Designing a nanobody against a DUF6894 family protein

The target is a DUF6894 family protein from the Phyllobacteriaceae, or possibly one domain of it. Its binding site is formed by a helix, the neighboring strands and the loops around them.

Target sequence: MPRYFFHIDNGSQAPDPEGTEMSGVDEARAEAISLAGAVLRELDGAFWHQGSPWTMHVTDERNRLLFSLHFGAEVPTGEVTYRPRGGKDD

Starting nanobody: QVQLQESGGGLEQPGGSLRLSCATSGVISGILALGWYRQAPGKQRELVATFTGDDNPYYADFVEGRFTISRDNAKNTVYLQMNGLRPEDTAVYYCHALKLEPGEASVASYWGQGTQVTVSS

Predicted structure:
């Protein structure tokens, strides 16, 4: 079975030295989402730390980058009004 | 496997200070967050302060500038300096690490045994 590596960079690098066997890239994508959700849930309010974005890089056994996930928060520096798409007055 | 050992708790008066220490050991690679939670009797455990991978720490709103988290990487130790203590700060304080588990594509939380902080009313 192919082996996939889930490396995390959140201002410090947390490499995945062992990887995990999976049936293919579709399973690796699903696992990446599941892992990202678990990390975000466990960070609690600490996610709002604005110093470094949170990134996951998923590679195969040959260290080819297959995809990356990026998570961050952006707080407006001034007043910004959000208007939902398609909103009409009435 | 990560081992966390807290120290520095005790009894203090309102307005007093304590400094908590947490020594980390074992396999410390892959740590995504390292910091402090607390749990008062009959309450849920709550985040106090944590580092999430750089030197810009997060503090819960109730800290109100009274606590400072710091770390000494040479000693693998994280500290919580607690000033302006109030009776509502009475709790068991836990060191917490969030760690990526190699070979599992998962994360796990590791907890110390806790250290009691008591602020007399």
């Amino acid at each position: 079975m192919p082996r996939y590596f889930f490396h995390i960079d959140n201002g410090s690098q947390a490499p995945d030295p062992e990887g995990t066997e999976m049936s293919g890239v579709d399973e690796a994508r699903a696992e990446a989402i599941s892992l990202a959700g678990a990390v975000l849930r466990e960070l609690d309010g600490a996610f709002w730390h604005q110093g470094s974005p949170w990134t996951m890089h998923v590679t195969d056994e040959r260290n080819r980058l297959l995809f990356s996930l990026h998570f961050g928060a952006e707080v407006p520096t001034g007043e910004v009004t959000y208007r939902p798409r398609g909103g009409k007055d009435d | 496997q990560v081992q966390l050992q807290e120290s520095g708790g005790g009894l203090e008066q309102p307005g007093g200070s304590l400094r908590l220490s947490c020594a980390t050991s074992g396999v410390i690679s892959g740590i995504l967050a390292l910091g402090w939670y607390r749990q008062a009797p009959g309450k849920q455990r709550e985040l106090v302060a944590t580092f999430t991978g750089d030197d810009n720490p997060y503090y819960a709103d109730f800290v109100e500038g009274r606590f400072t988290i710091s770390r000494d990487n040479a000693k693998n130790t994280v500290y919580l300096q607690m000033n302006g203590l109030r009776p509502e700060d009475t709790a068991v304080y836990y060191c917490h690490a969030l760690k990526l588990e190699p070979g599992e594509a998962s994360v796990a939380s590791y907890w110390g045994q806790g250290t009691q902080v008591t602020v007399s009313s």

Residues are numbered sequentially along each chain, not by an antibody scheme, and every mutation is in the nanobody. All structures and binding effects here are computed, and none has been tested by experiment. Each design is built on, and compared with, the best so far, called the working design.

The first design has serine in place of Gly30 (CDR1), and aspartate in place of Thr50 and lysine in place of Gly53 (both CDR2). Gly30 and Thr50 only graze the target, while Gly53 forms a backbone hydrogen bond with target Ser12. The predicted interaction is about preserved, and the starting nanobody remains the working design. The pose shifts, Lys53 lacks the Ser12 bond, and Ser30 bonds to the backbone of target Pro15, so gains may offset losses.

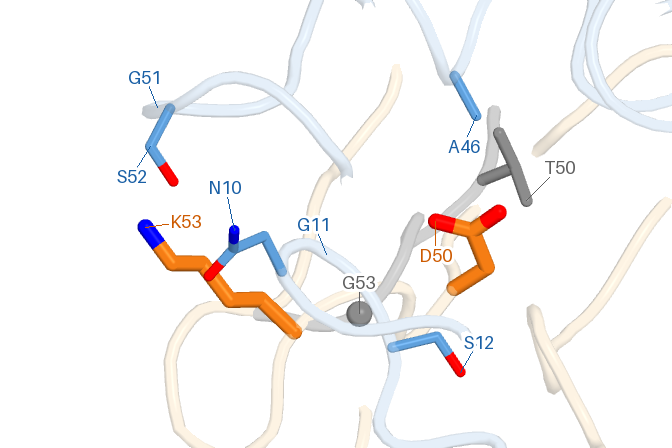
Lys53 and Asp50 with target Asn10, Ser12, Ala46 and Ser52, showing old side chains in gray, new ones in orange and target residues in blue. Only one of the repeated predictions is pictured each time, with dashes for its possible hydrogen bonds; the discussion ignores those that don't recur across predictions.

The second design has only tyrosine in place of Gly53, the backbone partner of target Ser12. It looks like a worse binder in the prediction and is set aside. No reliable pose emerges. A rigid ring may be hard to fit here, and even the flexible lysine came with a shifted pose.

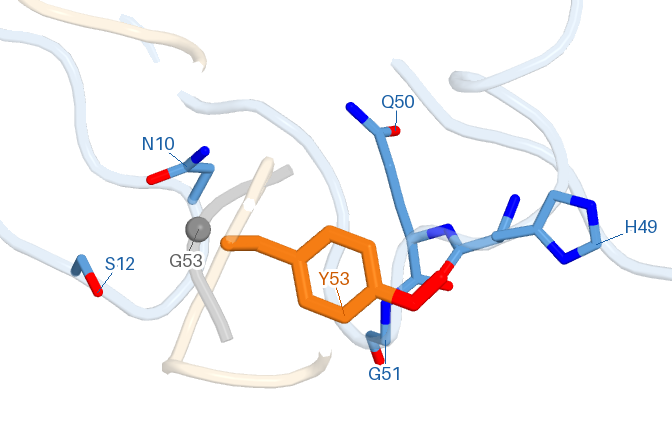
Tyrosine in place of Gly53, with target Asn10, Ser12 and His49.

Next come leucine in place of Gly30 and, in CDR3, tyrosine in place of Pro102 and asparagine in place of Gly103. Gly30 brushes target Ala14, Pro102 rests on target Pro17 and Glu18, and the Gly103 backbone bonds to target Thr20. The target is expected to be bound less well, so none is kept. Without a dependable pose, the cause is unclear.

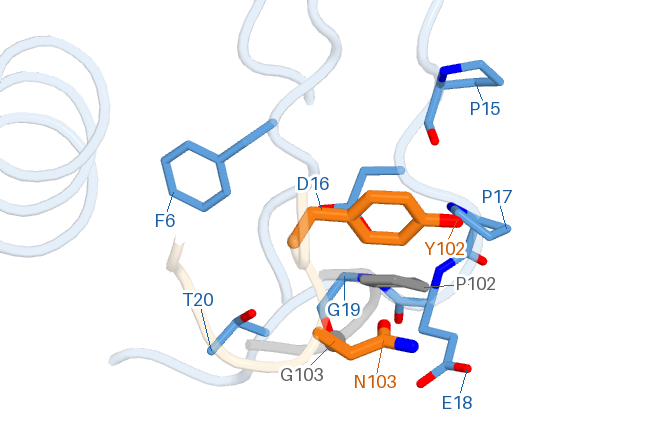
Tyr102 and Asn103, laid onto the earlier pose, with target Phe6, Pro17, Glu18 and Thr20.

Now consider tryptophan in place of Thr52, a CDR2 residue whose backbone bonds to target Asn10. The target is predicted to find this a tighter partner, and it becomes the working design. Trp52 packs against target Asn10, Val39, Leu43 and Trp54. Its broad ring probably covers a largely hydrophobic patch that threonine is too small to reach.

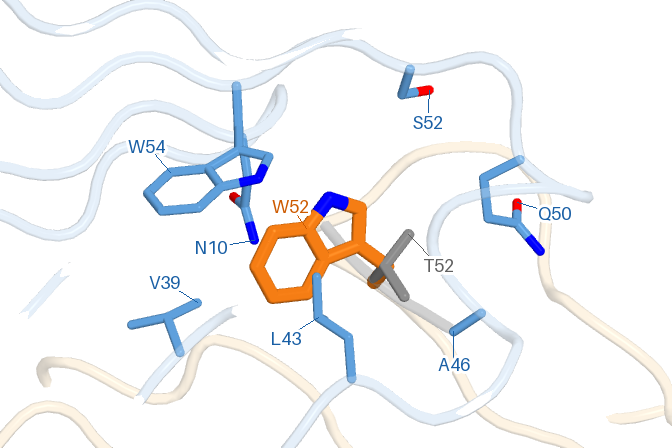
Tryptophan in place of Thr52, with target Asn10, Val39, Leu43 and Trp54.

The next mutation is glycine in place of Ala105, which lies in CDR3 against target Phe6 and Glu31. The modeled interaction is strengthened, and the glycine is carried forward. The pose shifts: the backbones of Gly103 and Gly105 bond to target Glu31, Pro102 moves onto target Phe6, and Ser109 loses its bond to target Glu42. Removing the methyl group plausibly lets the loop turn its backbone amides toward the Glu31 carboxylate.

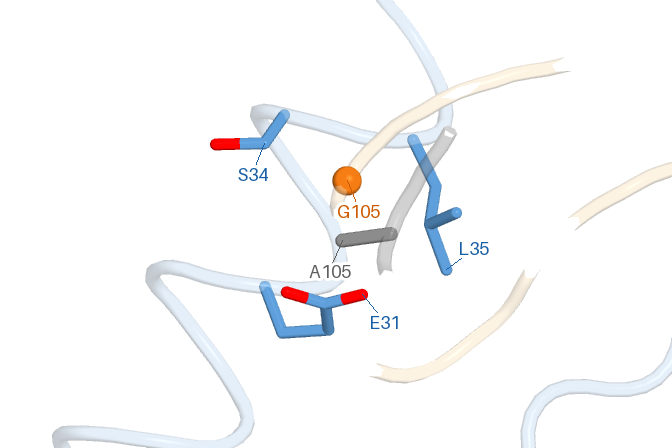
Glycine in place of Ala105, with the old binder laid onto the new pose beside target Glu31, Ser34 and Leu35.

Another design combines lysine in place of Tyr58 (CDR2), serine in place of Pro102 and aspartate in place of Gly105. The original residues meet the target at Gln50, at Phe6 and Asp16, and at Glu31, respectively. The model makes this a far worse binder, and it is dropped. Ser102 bonds to target Asp16 and Thr20, but Asp105 sits close to target Glu31, which loses its bonds from Gly103 and Glu104. Charge repulsion may contribute, as may losing the proline.

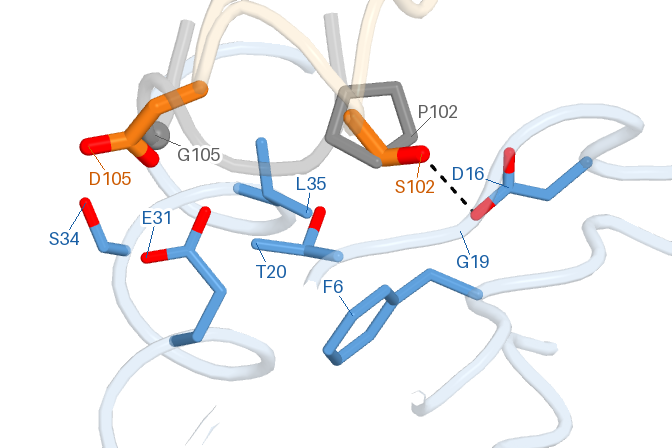
Ser102 and Asp105 with target Phe6, Asp16, Thr20 and Glu31.

Further along CDR3, a design has isoleucine in place of Leu98, which packs against target Glu42, and alanine in place of Ser109, which now only grazes it. The target should be bound about as well, by prediction, and the working design stands. Ile98 still lies against Glu42, suggesting that either aliphatic shape serves, although some packing elsewhere is lost.

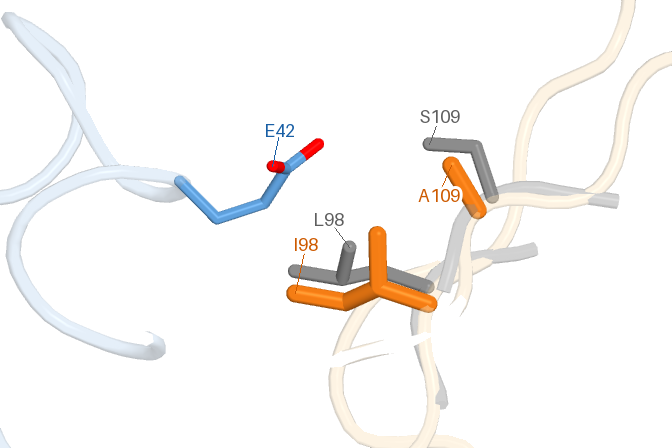
Ile98 and Ala109 with target Glu42.

The same light contact with target Glu42 is probed by aspartate in place of Ser109. The target is expected to find this an essentially unchanged partner, and serine stays. Asp109 brings a like charge close to Glu42, but solvent may screen the pair.

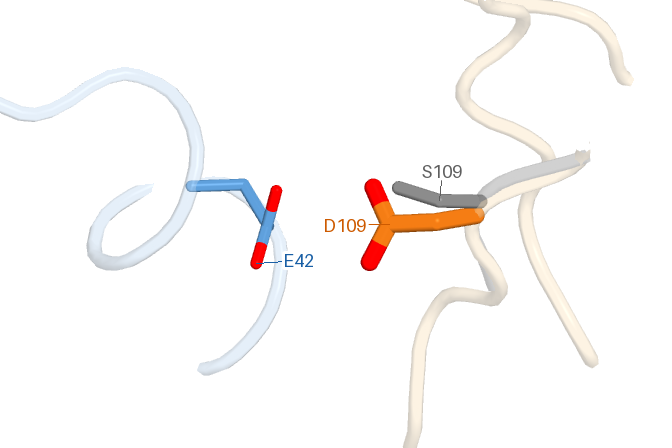
Aspartate in place of Ser109, with target Glu42.

The following design has threonine in place of Ile31 (CDR1), histidine in place of Tyr58 and phenylalanine in place of Leu100 (CDR3). Ile31 skims target Ala14, Tyr58 rests on target Gln50, and Leu100 packs against target Ile8 and Leu35. The computed interaction is weakened, and the mutations are discarded. Phe100 reaches further, to target Phe6 and Ala14, yet Gly103 and Glu104 lose their bonds to target Glu31. The ring may displace the loop, though its effect is not isolated.

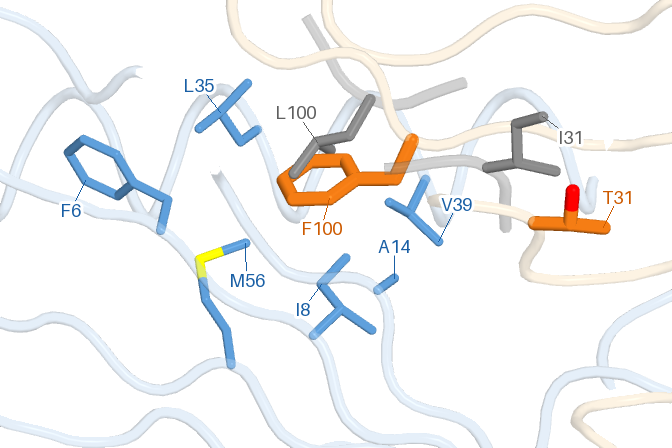
Phe100 and Thr31 with target Phe6, Ile8, Ala14 and Leu35.

A single mutation follows, leucine in place of Pro102, which lies against target Phe6 and Asp16. This looks like a far worse binder in the model, and proline is retained. Leu102 keeps the Asp16 contact but leaves Phe6, and Gly103 and Glu104 again release target Glu31. Proline restricts its own backbone and probably shapes the loop for those bonds, consistent with their loss in the design containing Ser102.

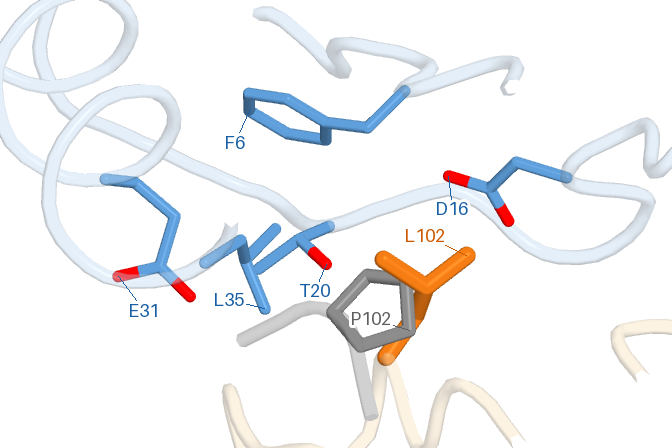
Leucine in place of Pro102, with target Phe6, Asp16 and Glu31.

The next design has asparagine in place of Gly30, glycine in place of Asp54 (CDR2) and threonine in place of Ser106 (CDR3). The old residues touch the target only lightly, at Ala14 and Pro15, Gly11 and Ser12, and Leu35 and Ala38, respectively. The target is predicted to be bound better, and all three enter the working design. Asn30 hydrogen-bonds to target Asp16, and Ser29 to target Glu18, while Gly54 and Thr106 remain marginal. Neutral polar groups should suit this acidic loop, but no one mutation can be credited.

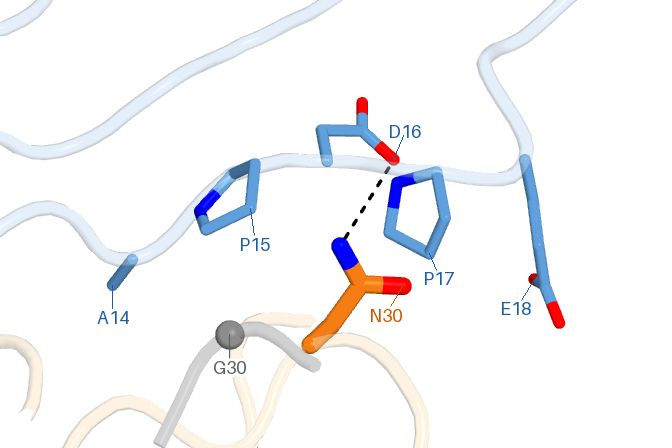
Asparagine in place of Gly30, with target Pro15, Asp16 and Glu18.

Then come serine in place of Gly53, lysine in place of Leu98 and aspartate in place of Glu104. Gly53 skirts the target loop around Ser12, Leu98 lies against target Glu42, and the Glu104 backbone bonds to target Glu31. The target is expected to find this a far looser partner, and it is not kept. The model cannot place it reliably, so the contacts offer no explanation.

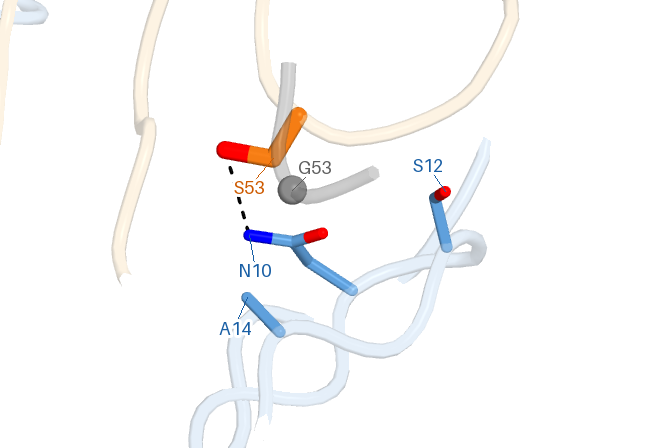
Serine in place of Gly53, with target Asn10, Ser12 and Ala14.

Now take arginine in place of Gly54, which brushes target Ser12 and Gln13. The predicted interaction is roughly preserved, and glycine stays. Arg54 bonds to Ser12 and to the Gln13 backbone. Such bonds may merely replace bonds to water, while restraining a long side chain costs entropy.

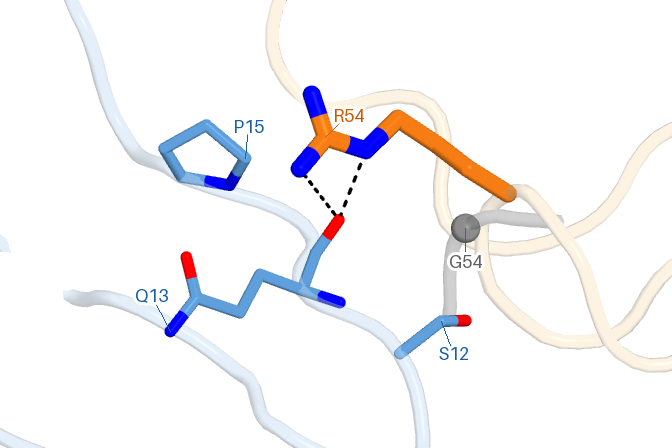
Arginine in place of Gly54, with target Ser12, Gln13 and Pro15.

Another single mutation is valine in place of Leu100, which in the working design packs against target Leu35. The variant is modeled as a far worse binder and is set aside. Val100 touches target Ile8 instead. Valine is probably too short to fill the space between strand and helix. Since the phenylalanine design also lost ground, fit seems to matter more than bulk.

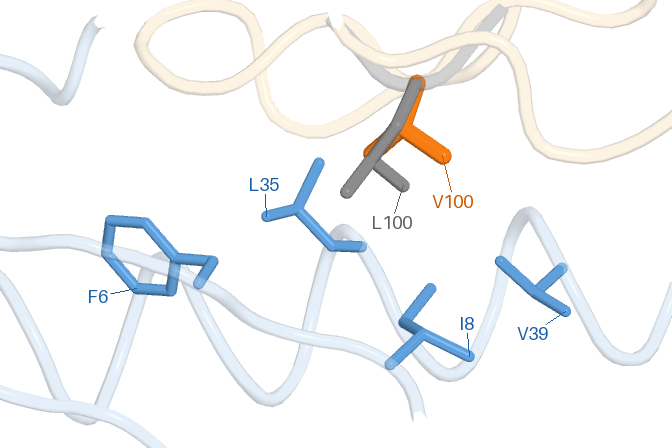
Valine in place of Leu100, with target Phe6, Ile8, Leu35 and Val39.

The next pair is alanine in place of Pro57 (CDR2), which grazes target Gln50, and leucine in place of Glu101 (CDR3), which grazes target Glu31 and Leu35. The target is expected to be bound better, and this becomes the working design. Neither new side chain makes a firm contact, but Asn56 gains hydrogen bonds to target Asn10. Losing proline may free CDR2, and losing a negative charge may help near an acidic surface, though the two effects cannot be separated.

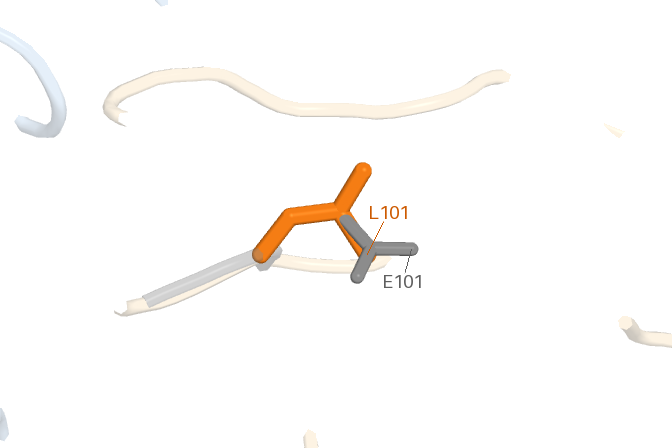
Leucine in place of Glu101, with no target residue close enough to be drawn.

A further design has valine in place of Leu32 (CDR1), lysine in place of Leu98 and isoleucine in place of Gly105. The original residues engage target Ile8, Glu42 and Glu31, respectively. The target is predicted to find it a far looser partner, and it is dropped. No trustworthy pose is found. Both designs containing Lys98 fare this way, but neither isolates it.

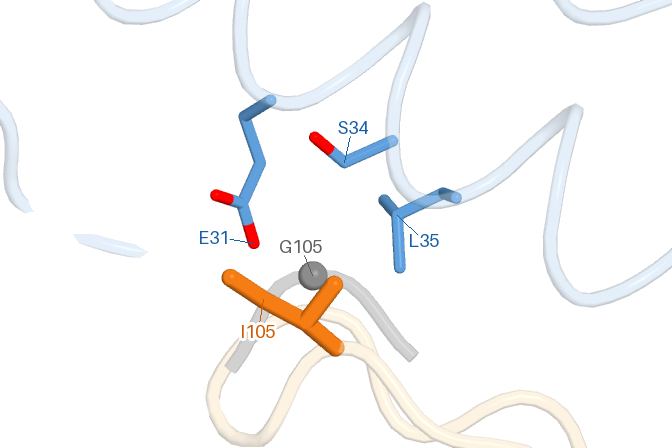
Isoleucine in place of Gly105, with target Glu31, Ser34 and Leu35.

Next are proline in place of Tyr58, leucine in place of Gly105 and aspartate in place of Thr106. Tyr58 rests on target Gln50, Gly105 bonds to target Glu31, and Thr106 skims the target helix. The computed interaction is weakened, and the working design stands. The pose shifts, and Leu105 packs against target Phe6, Thr20 and Glu31 without glycine's backbone bond. Packing may be a poor substitute for that bond, although the other mutations could also be responsible.

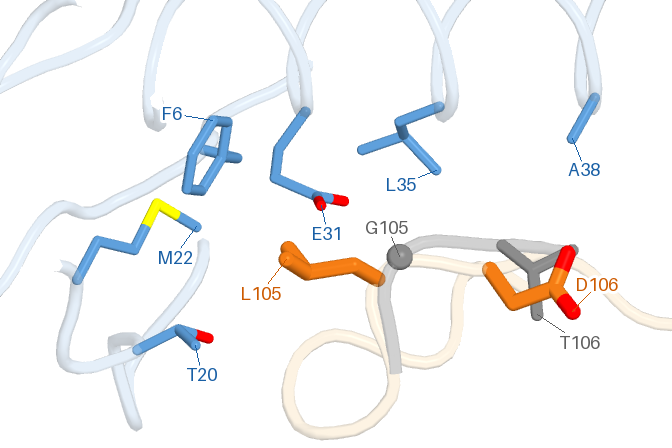
Leu105 and Asp106, with the old binder laid onto the new pose beside target Phe6, Thr20, Glu31 and Leu35.

Another design has asparagine in place of Trp52 and threonine in place of Ser109. Trp52 bonds to target Asn10 and covers target Val39, Leu43, Gly51 and Trp54, while Ser109 brushes target Glu42. It looks like a worse binder in the prediction and is not adopted. Thr109 bonds to Glu42, and Asn52 keeps the backbone bond to Asn10, but the ring's packing and the Asn56 bonds disappear. Position 52 is the likelier cause, since other changes at 109 made little difference.

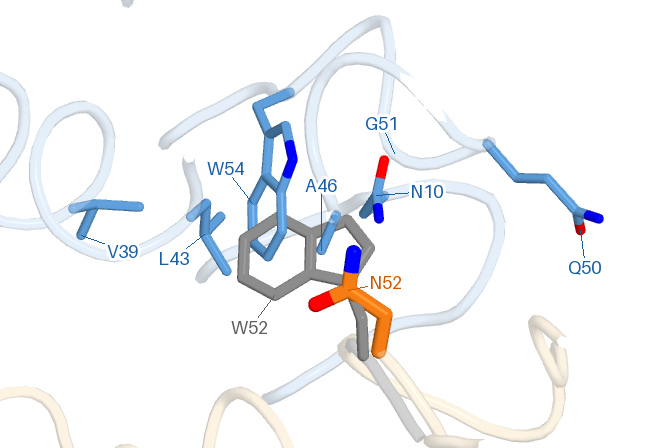
Asparagine in place of Trp52, with target Asn10, Val39, Leu43 and Trp54.

Then comes glutamate in place of Trp52, on that same patch, with serine in place of the lightly engaged Thr106. The target is predicted to be bound less well, and neither is kept. Glu52 retains the backbone bond to target Asn10 and touches target Ala46, but leaves the hydrophobic patch. As with threonine and asparagine, a smaller polar side chain seems unable to do the ring's work.

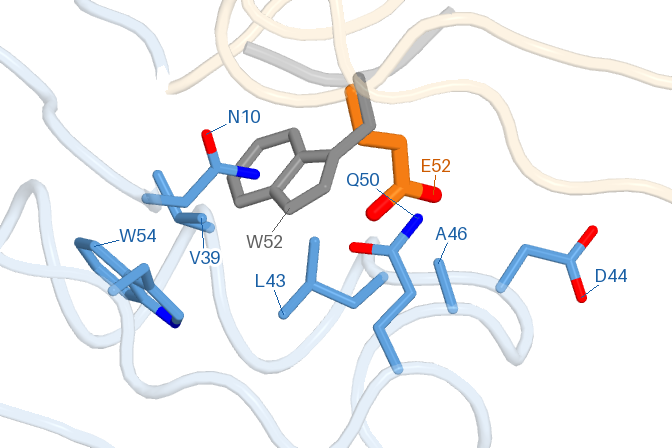
Glutamate in place of Trp52, with target Asn10, Val39, Leu43 and Ala46.

The best design overall is the one that introduced Ala57 and Leu101, and it also carries Asn30, Trp52, Gly54, Gly105 and Thr106. It is predicted to bind far better than the starting nanobody, with a confidently modeled interface.

Final sequence: QVQLQESGGGLEQPGGSLRLSCATSGVISNILALGWYRQAPGKQRELVATFWGGDNAYYADFVEGRFTISRDNAKNTVYLQMNGLRPEDTAVYYCHALKLLPGEGTVASYWGQGTQVTVSS

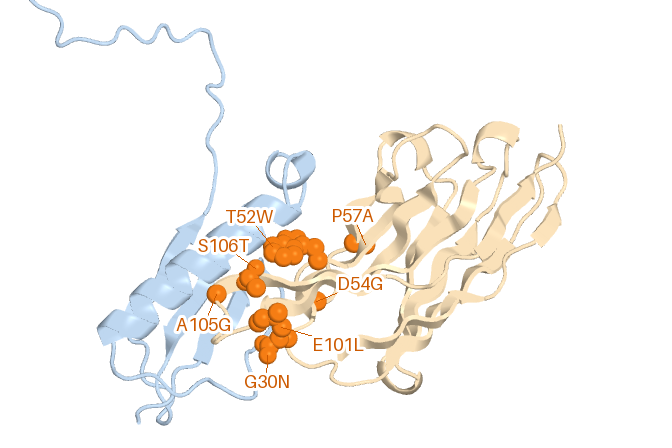
The final complex, with the target in pale blue, the nanobody in pale orange and side chains that differ from the start as orange spheres.

For this target, the predictions favor tryptophan at nanobody position 52, covering target Val39, Leu43 and Trp54, and leucine at 100, fitted against target Ile8 and Leu35. They favor proline at 102, on target Phe6, and glycine at 105, in a loop whose backbone bonds to target Glu31. Around this core, the preferred design has an aliphatic residue at 98 against target Glu42, glycine at 53 beside target Ser12, and neutral polar residues at 29, 30 and 56 facing target Glu18, Asp16 and Asn10. Positions 54 and 109 appear tolerant. The predictions disfavor smaller polar residues at 52, tyrosine at 53, valine at 100, leucine at 102 and alanine at 105, and, on evidence from combined mutations only, larger residues at 105 and lysine at 98. Added contacts seem to be worth little when they come at the cost of the tryptophan's packing or the backbone bonds to target Glu31.